Scientist: The target is ribosomal RNA large subunit methyltransferase H from Epsilonproteobacteria: MQINIYSIAKKDAKYQALLEELCMQCKQFGVEIKILNLLPQAVLKAQKISSAKAQQSYTQTFLPYIALPTALNLILHPTGHNYDSQSFAKLIESQHIVQFFIGGAFGFEESFVRLGKSVSLSAMTFNHKIAKLVLCEQIYRALSILHSHPYHK

The starting nanobody, numbered sequentially along its chain, is: QWQLVESGGGLVQAGGSLRLSCTASGFTFSDYILGWYRQTAGNEREWVAFIFDERNKFYADSVKGRFTISRDNAKNTVYLQMNSLKPEDTAVYYCAARPPGQFIESYHSPVYWGQGTPVTVSS

Predicted structure:
């Protein structure tokens, strides 16, 4: 299984060691996690104009990736479906490629959200760095469930 | 039995125009995200454009301003108007029908593909 995590963000070292540890632990289940932080100049410019322009720039940045026809495309969104650990494991079970999309500070436009399946990590709001770490931990937990690993008790 | 059939491909000089068509049989497009992809030999398919409806159209940066996607639900057809063609637009063009995200229920919601129509742009 390949899992790709795309975010509108600078490359940042703050949680890198924890992210790398979680990604390494997922390899025991035959799962490769790739994290790509995208902050093109068009996004930086659009974010200074308006929330609508920012959202449009996130769409344009992610379109080449969400267009991958063989992937399960999951969009992190506040109104997305809330999974428990068992149902989240079932969601990603038997997938060849899973892709997660984490928007910038202004969120996603509705037309982008329609291109994939909306998922919410929690009713609570997390900053992008913490959200990415939480996502990686939940992926490891889901894989542990699927492989009967004792991490999930 | 469903089928997607592309037409309108061919040989054109750089700076020229072509209009591709894709017609569905055996199902209706009405709820699908329609798109065009292209592929050169030895490479993966590259996304070109999506249309959800007339207000929701998306283009790759490489074709933005030159290509226009449209749909006619009554004719069960999607179009790609390609203007100001360049040699780098040379590829086999595929139409695709993707279910919207609310209907994605795991790997059981496949993308439907056409057979492809070749486009050659000479310099």
């Amino acid at each position: 299984m390949q899992i790709n995590i795309y975010s509108i963000a600078k490359k940042d070292a703050k949680y890198q060691a924890l992210l790398e540890e979680l990604c390494m632990q997922c390899k025991q289940f035959g799962v490769e996690i790739k994290i790509l932080n995208l902050l093109p100049q068009a996004v930086l410019k659009a974010q200074k104009i308006s929330s609508a322009k920012a959202q449009q720039s996130y769409t344009q940045t992610f379109l080449p990736y969400i267009a991958l026809p063989t992937a399960l495309n999951l969009i992190l969104h506040p109104t997305g479906h809330n999974y428990d650990s068992q149902s989240f494991a079932k969601l990603i079970e038997s997938q060849h490629i899973v892709q997660f999309f984490i928007g910038g500070a202004f969120g996603f436009e509705e037309s982008f959200v329609r291109l994939g399946k909306s998922v919410s990590l929690s009713a609570m709001t997390f900053n992008h760095k913490i959200a990415k770490l939480v996502l990686c931990e939940q992926i490891y937990r889901a894989l542990s469930i699927l492989h009967s690993h004792p991490y999930h008790k | 039995q469903w089928q997607l059939v592309e037409s309108g491909g061919g040989l054109v000089q750089a700076g020229g125009s072509l209009r591709l068509s894709c017609t569905a049989s055996g199902f209706t497009f009405s709820d699908y995200i329609l798109g065009w992809y292209r592929q050169t030999a030895g490479n993966e398919r590259e996304w070109v454009a999506f249309i959800f409806d007339e207000r929701n159209k998306f283009y790759a940066d490489s074709v933005k301003g030159r290509f226009t996607i449209s749909r006619d639900n009554a004719k069960n057809t999607v179009y790609l108007q390609m203007n100001s063609l360049k040699p780098e637009d040379t590829a086999v063009y595929y139409c695709a029908a993707r279910p919207p995200g609310q209907f994605i229920e795991s790997y059981h919601s496949p993308v439907y593909w056409g057979q492809g129509t070749p486009v050659t742009v000479s310099s």

Colleague: The structures and outcomes here are all computed predictions rather than measurements, so real binding may differ.

Scientist: The first step is S106N. Ser106, in the binder's CDR3, just grazes the target's Gln95. What happens?

Colleague: The variant is predicted to bind much more weakly, with no reliable placement on the target. Asparagine is bulkier than serine, but such a faint original contact doesn't explain so large a loss.

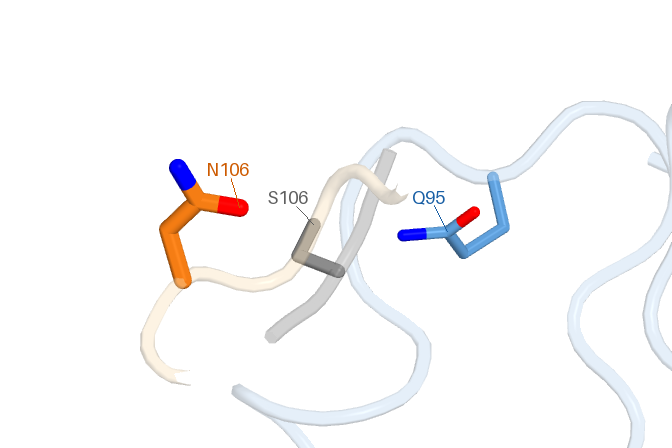
S106N laid onto the earlier design's pose near Gln95, with the old side chain gray, the new one orange and target residues blue. Each close-up shows one of several predicted models, with close polar atoms joined by dashes; the text counts only contacts that most of the models share.

Scientist: What about R98L+G101Q, both in CDR3? Arg98 hydrogen-bonds to the backbone of the target's Ile66, and Gly101 makes a backbone-to-backbone hydrogen bond with the target's Arg114.

Colleague: Together they are predicted to destabilize the complex greatly, and no clear pose emerges. Leucine cannot replace arginine's side-chain hydrogen bond, which may contribute, but this step doesn't separate the two mutations.

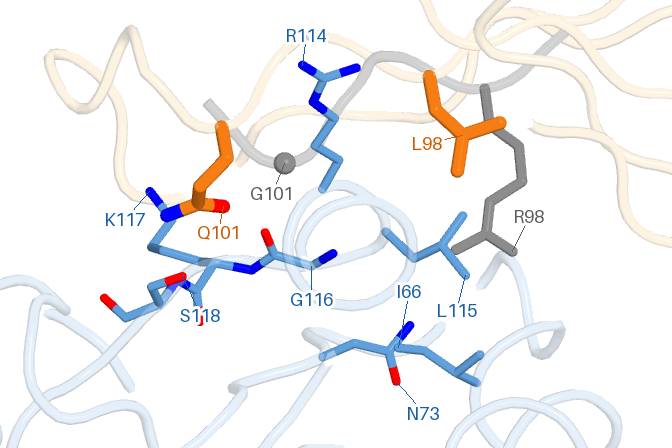
R98L+G101Q, with target residues including Ile66, Asn73, Arg114 and Leu115.

Scientist: And I33Y+N56L? Ile33 in CDR1 rests against the target's Leu115, and Asn56 in CDR2 against its Ser111.

Colleague: Predicted binding is far weaker, and the binder's position becomes uncertain. Tyrosine might crowd this target helix, or leucine might suit the polar Ser111 poorly. Either or both could be responsible.

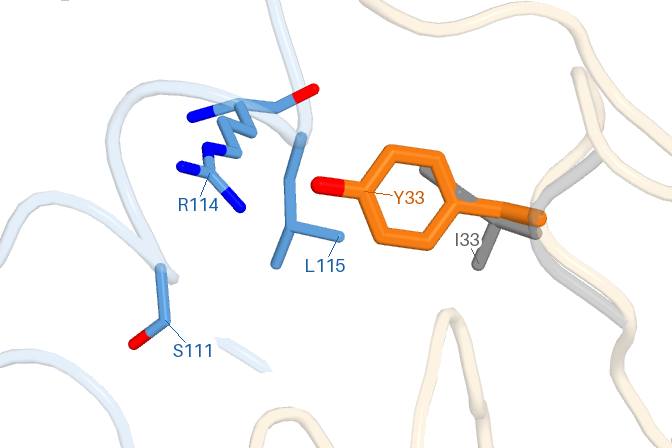
I33Y beside the target's Ser111, Arg114 and Leu115.

Scientist: Next is P110L. Pro110 sits in CDR3 and has no consistent contact with the target.

Colleague: This variant is predicted to bind more tightly and becomes the current lead, so Leu110 carries forward. Leucine makes no lasting contact either, which leaves the gain unexplained by contacts. Removing proline's backbone constraint may let the loop settle differently.

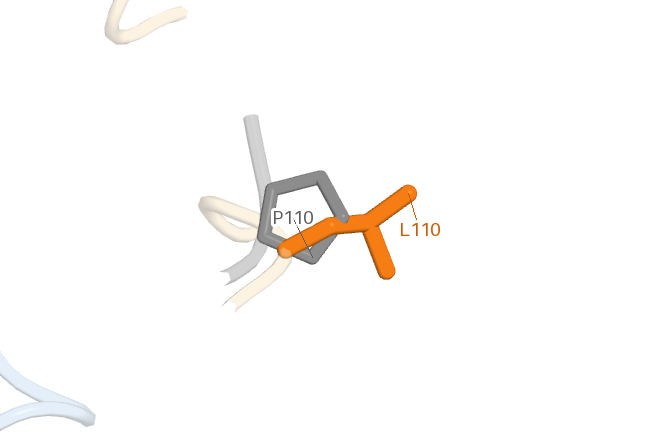
P110L, with no target residue near enough to be drawn.

Scientist: What does G101D do to the current lead? It replaces the glycine whose backbone pairs with that of the target's Arg114.

Colleague: It is predicted to destabilize the complex severely, leaving no trustworthy pose. One possibility is that aspartate's short, charged side chain comes close to target backbone carbonyls, to which it cannot donate a hydrogen bond.

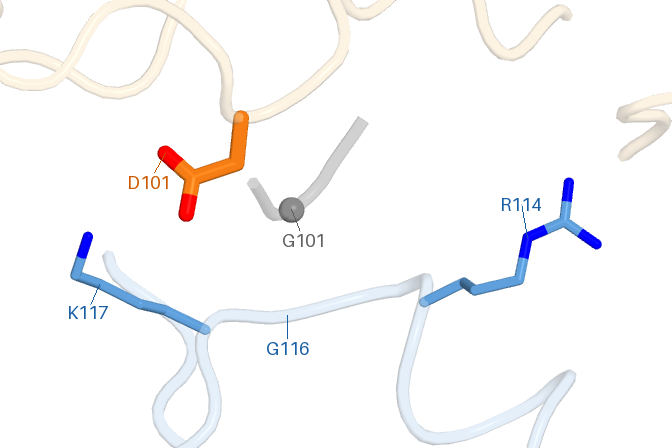
G101D laid onto the earlier design's pose, with the target's Arg114, Gly116 and Lys117.

Scientist: Then comes F58T+G101L. Besides that same glycine, it changes Phe58 in CDR2, which lies across the target's Thr59, Leu63 and Ser111.

Colleague: The pair is predicted to bind much more weakly, without a dependable pose. Threonine would cover less of that helical surface, and leucine adds bulk with no side-chain hydrogen bonding, but their shares of the loss are unknown.

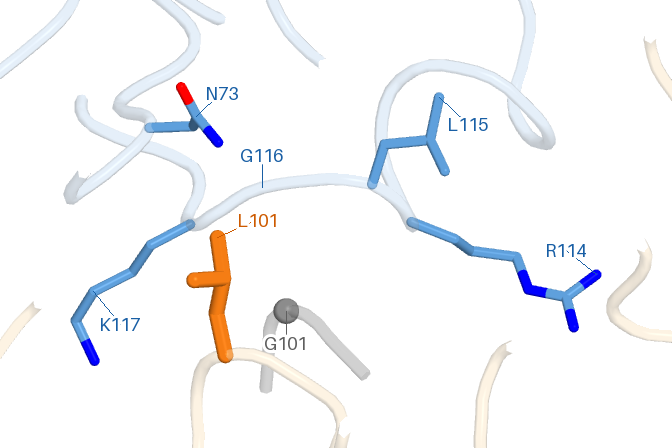
G101L laid onto the earlier design's pose, near the target's Asn73 and Arg114 through Lys117.

Scientist: How about I104W? In the current lead, Ile104 of CDR3 only brushes the target's Leu72 and Lys117.

Colleague: It is predicted to bind more weakly. Tryptophan does settle against the target's strand residues Leu72 and Asn73, so added contact isn't enough. Accommodating the large ring may strain the loop.

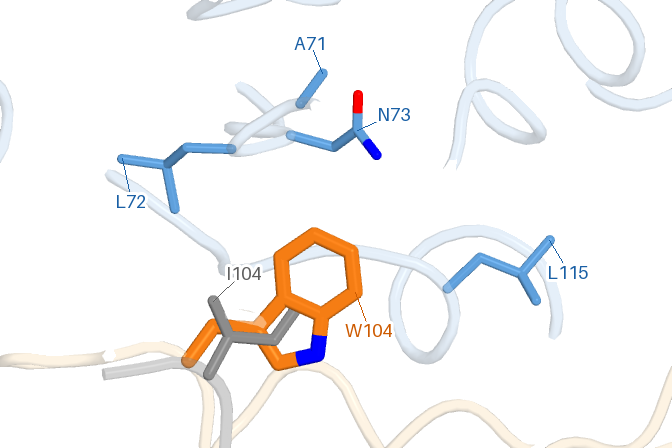
I104W with the target's Ala71, Leu72, Asn73 and Leu115.

Scientist: F50Y adds a hydroxyl to Phe50, a CDR2 residue touching the target's Ala67 and Leu115. How does it fare?

Colleague: The prediction is a far less stable complex with no well-defined pose. Both target side chains are nonpolar, so the hydroxyl may be buried without a hydrogen-bond partner.

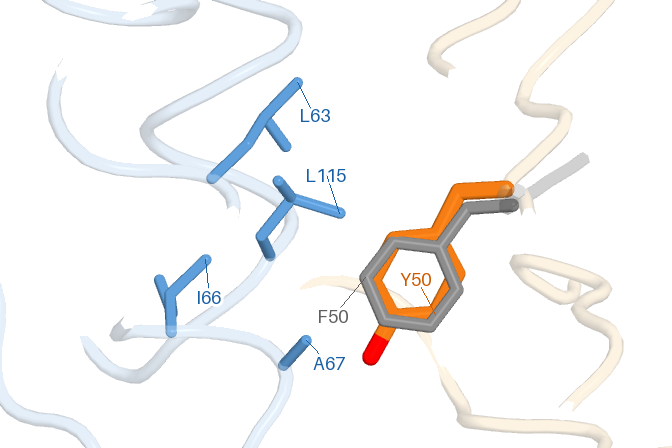
F50Y among the target's Leu63, Ile66, Ala67 and Leu115.

Scientist: What about R98M, at the arginine that bonds to the backbone of the target's Ile66?

Colleague: Much weaker binding is predicted, and the binder can't be placed with confidence. Methionine is long and flexible like arginine, but it lacks the charged group that donates hydrogen bonds, which probably matters here.

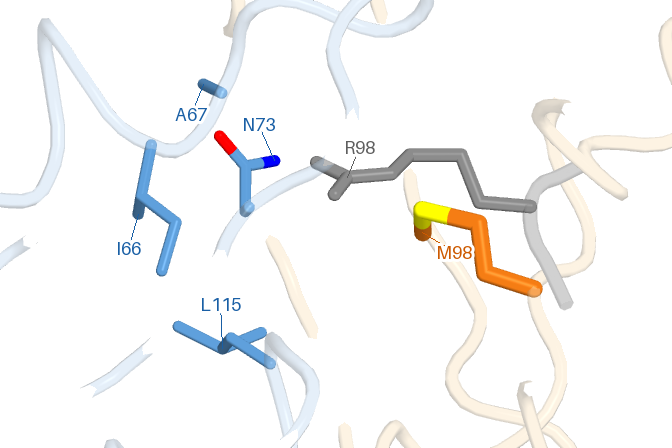
R98M near the target's Ile66, Ala67, Asn73 and Leu115.

Scientist: And R98L on its own, starting from that same bond to Ile66?

Colleague: It is predicted to destabilize the complex. Leu98 has no persistent contact with the target, suggesting that the polar link is lost and no hydrophobic packing replaces it.

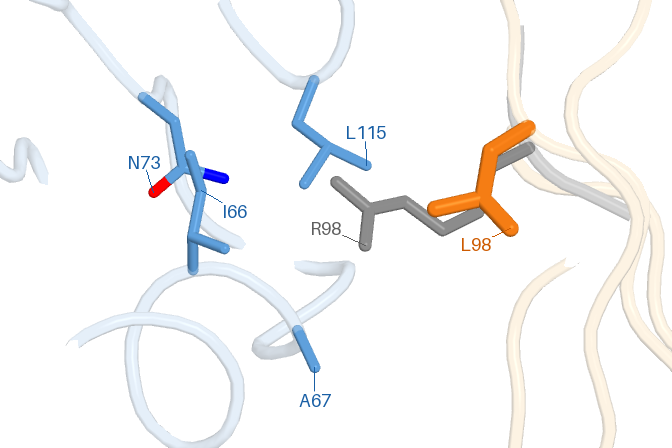
R98L near the target's Ile66, Ala67, Asn73 and Leu115.

Scientist: Now take F58W+R98K. Phe58 covers the target's Thr59, Leu63 and Ser111, while Arg98 reaches its Ile66 backbone.

Colleague: This variant is predicted to bind far more weakly, with no convincing pose, although both mutations keep the side chain's chemical class. Tryptophan may be too large, or lysine may lack arginine's reach and bonding geometry. The pair doesn't tell us which.

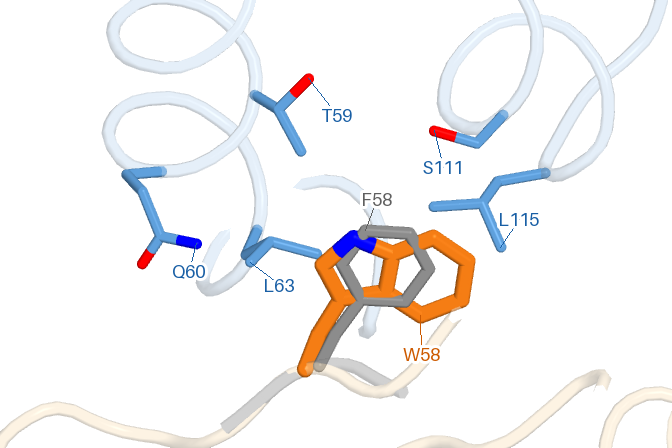
F58W with the target's Thr59, Gln60, Leu63, Ser111 and Leu115.

Scientist: What does F58N do alone, against that same patch of Thr59, Leu63 and Ser111?

Colleague: A large destabilization is predicted, and the pose is unresolved. Small, polar asparagine probably can't replace the phenyl ring's broad contact, especially with the target's Leu63.

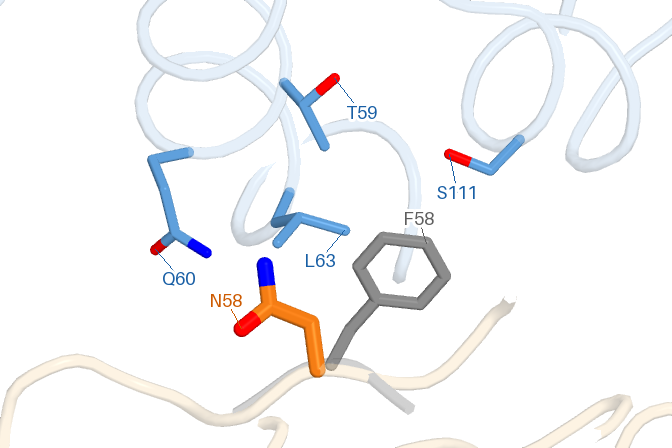
F58N laid onto the earlier design's pose, with the target's Thr59, Gln60, Leu63 and Ser111.

Scientist: R98W puts an aromatic ring where arginine bonds to the target's Ile66. What follows?

Colleague: The variant is predicted to bind more weakly. Trp98 finds no stable contact, the binder shifts, and its Phe58 loses touch with the target's Thr59. A change at this position can apparently disturb packing elsewhere.

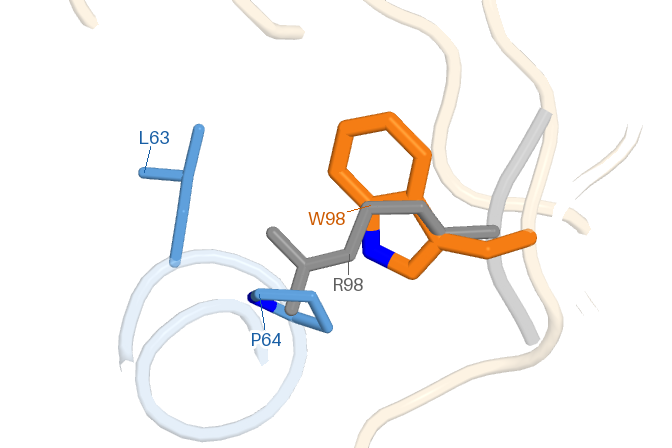
R98W with the old binder laid onto the new pose, near the target's Leu63 and Pro64.

Scientist: Next is F52V in CDR2, where Phe52 leans on the target's Arg114.

Colleague: Predicted binding is essentially unchanged, and the current lead keeps Phe52. Valine only skims the target's Arg114 and Leu115, so the aromatic ring seems dispensable.

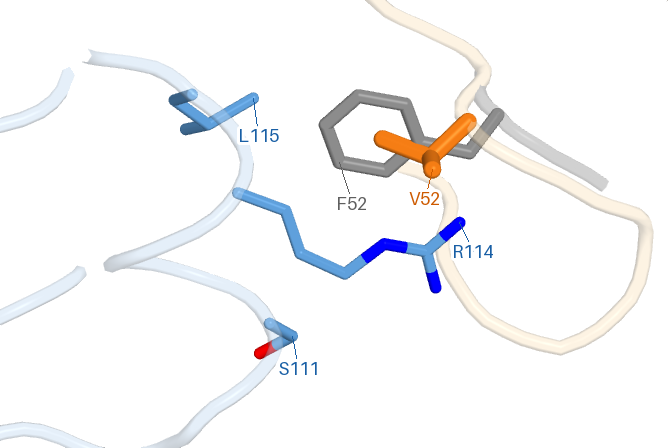
F52V beside the target's Ser111, Arg114 and Leu115.

Scientist: What about E54D+G101Q? Glu54 in CDR2 has no regular target contact, and Gly101 has its backbone bond to the target's Arg114.

Colleague: The pair is predicted to stabilize the complex, and both mutations enter the current lead. Asp54 still makes no regular contact. Gln101 hydrogen-bonds to the backbone of the target's Ala71 and Asn73 and nestles against its Leu72, Asn73 and Gly116.

Glutamine's long, neutral side chain can donate and accept hydrogen bonds, which may explain why it suits a site where aspartate did not. The contacts point toward Gln101, though neither mutation is isolated. G101Q also appeared in the unfavorable pair with R98L, but that design lacked both Arg98 and Leu110.

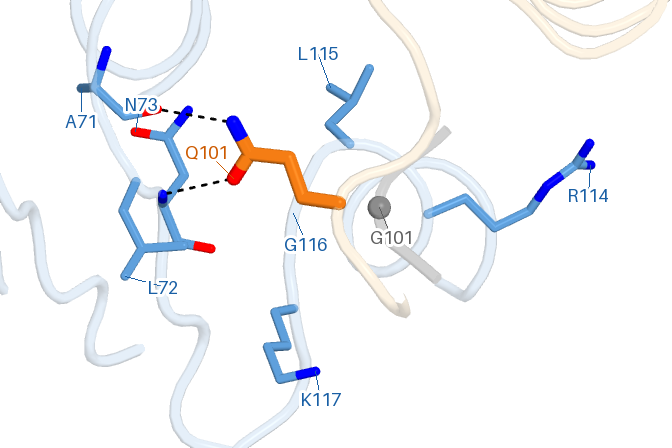
G101Q with the target's Ala71 through Asn73 and Arg114 through Lys117.

Scientist: How does L110F compare? Leu110 in CDR3 has no sustained contact with the target.

Colleague: The complex is predicted to be about as stable as before, so Leu110 stays. Phenylalanine makes no sustained contact either, consistent with this position acting through loop shape.

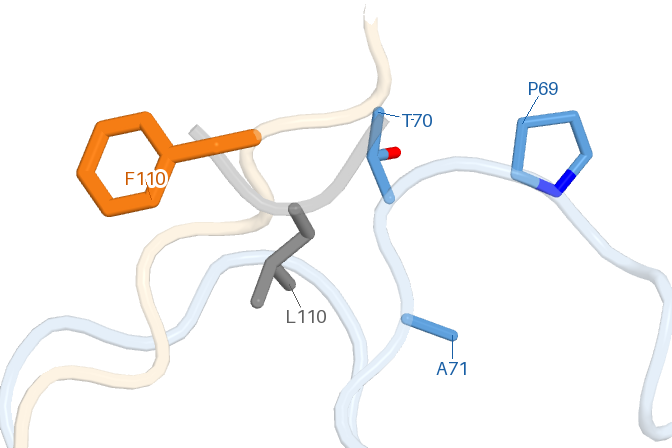
L110F with the target's Pro69, Thr70 and Ala71.

Scientist: And F52I? In the current lead, Phe52 lies against the target's Arg114 and Leu115.

Colleague: It is predicted to bind more tightly, so Ile52 joins the current lead. Isoleucine touches the same residues, and the binder's framework Asp61 gains contact with the target's Gln60. Isoleucine may fit this helix more snugly than a flat ring while reaching further than valine.

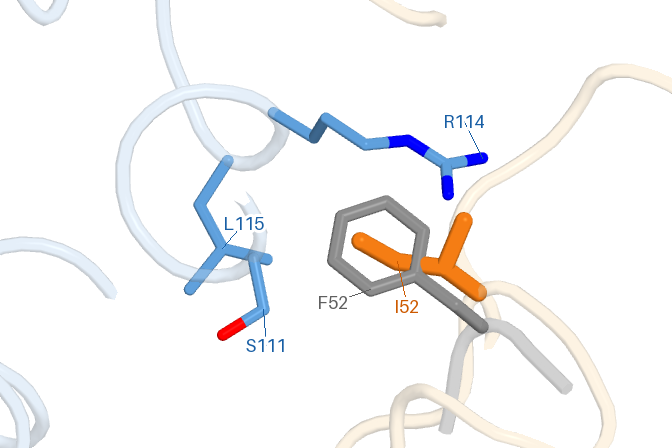
F52I beside the target's Ser111, Arg114 and Leu115.

Scientist: What about I52F+R98L? Ile52 sits against the target's Arg114 and Leu115, and Arg98 now bonds to the backbone of both its Ile66 and Leu115.

Colleague: Weaker binding is predicted, and neither mutation is kept. Phe52 touches only Arg114, and Leu98 has no lasting contact. The binder also loses backbone hydrogen bonds from Ile104 to the target's Lys117 and from Tyr107 to its Gln95. Earlier single mutations favor Ile52 and Arg98, so both changes probably contribute.

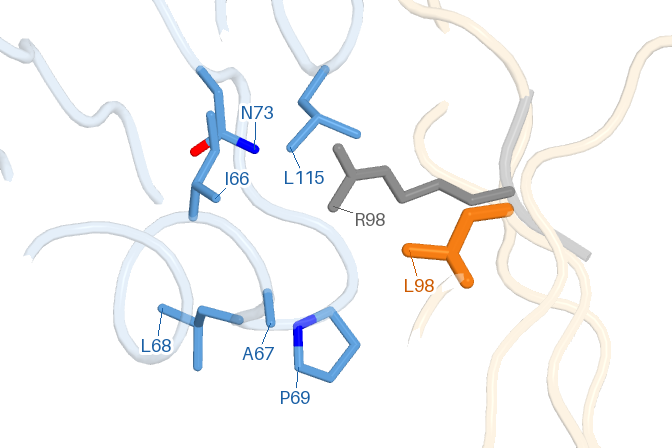
R98L with the target's Ile66 through Pro69, Asn73 and Leu115.

Scientist: Which design comes out best overall?

Colleague: The one carrying F52I+E54D+G101Q+P110L. It is predicted to bind much more tightly than the starting nanobody, with a confidently modelled interface. Its sequence is: QWQLVESGGGLVQAGGSLRLSCTASGFTFSDYILGWYRQTAGNEREWVAFIIDDRNKFYADSVKGRFTISRDNAKNTVYLQMNSLKPEDTAVYYCAARPPQQFIESYHSLVYWGQGTPVTVSS

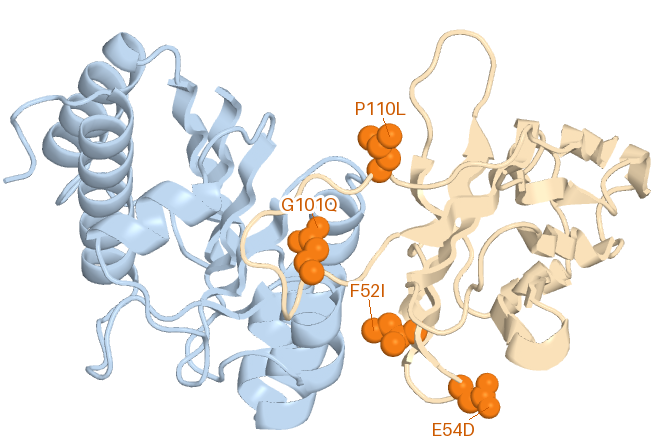
The whole final complex, with the target pale blue, the binder pale orange and the side chains of F52I+E54D+G101Q+P110L as orange spheres.

Scientist: So what does this target want from a binder?

Colleague: The predictions favor closely fitted nonpolar side chains over the target's helical patch of Leu63, Ala67 and Leu115. The binder's Ile33, Trp47, Phe50, Ile52 and Phe58 cover it, with phenylalanine preferred at 50 and 58 and isoleucine at 52 among the residues tried. Its Val111 and Trp113 rest on the target's Pro69, and its Asp53 forms a salt bridge with the target's Arg114, though no step tests those positions.

They also favor long polar side chains that reach the target's backbone: arginine at 98 for Ile66 and Leu115, and probably glutamine at 101 for Ala71 and Asn73. At binder position 110, leucine or phenylalanine is preferred to proline, despite making no consistent contact.

On the binder, the predictions argue against hydrophobic replacements for Arg98, a hydroxyl on Phe50, a small polar residue at 58, aspartate at 101, tryptophan at 104 and asparagine at 106.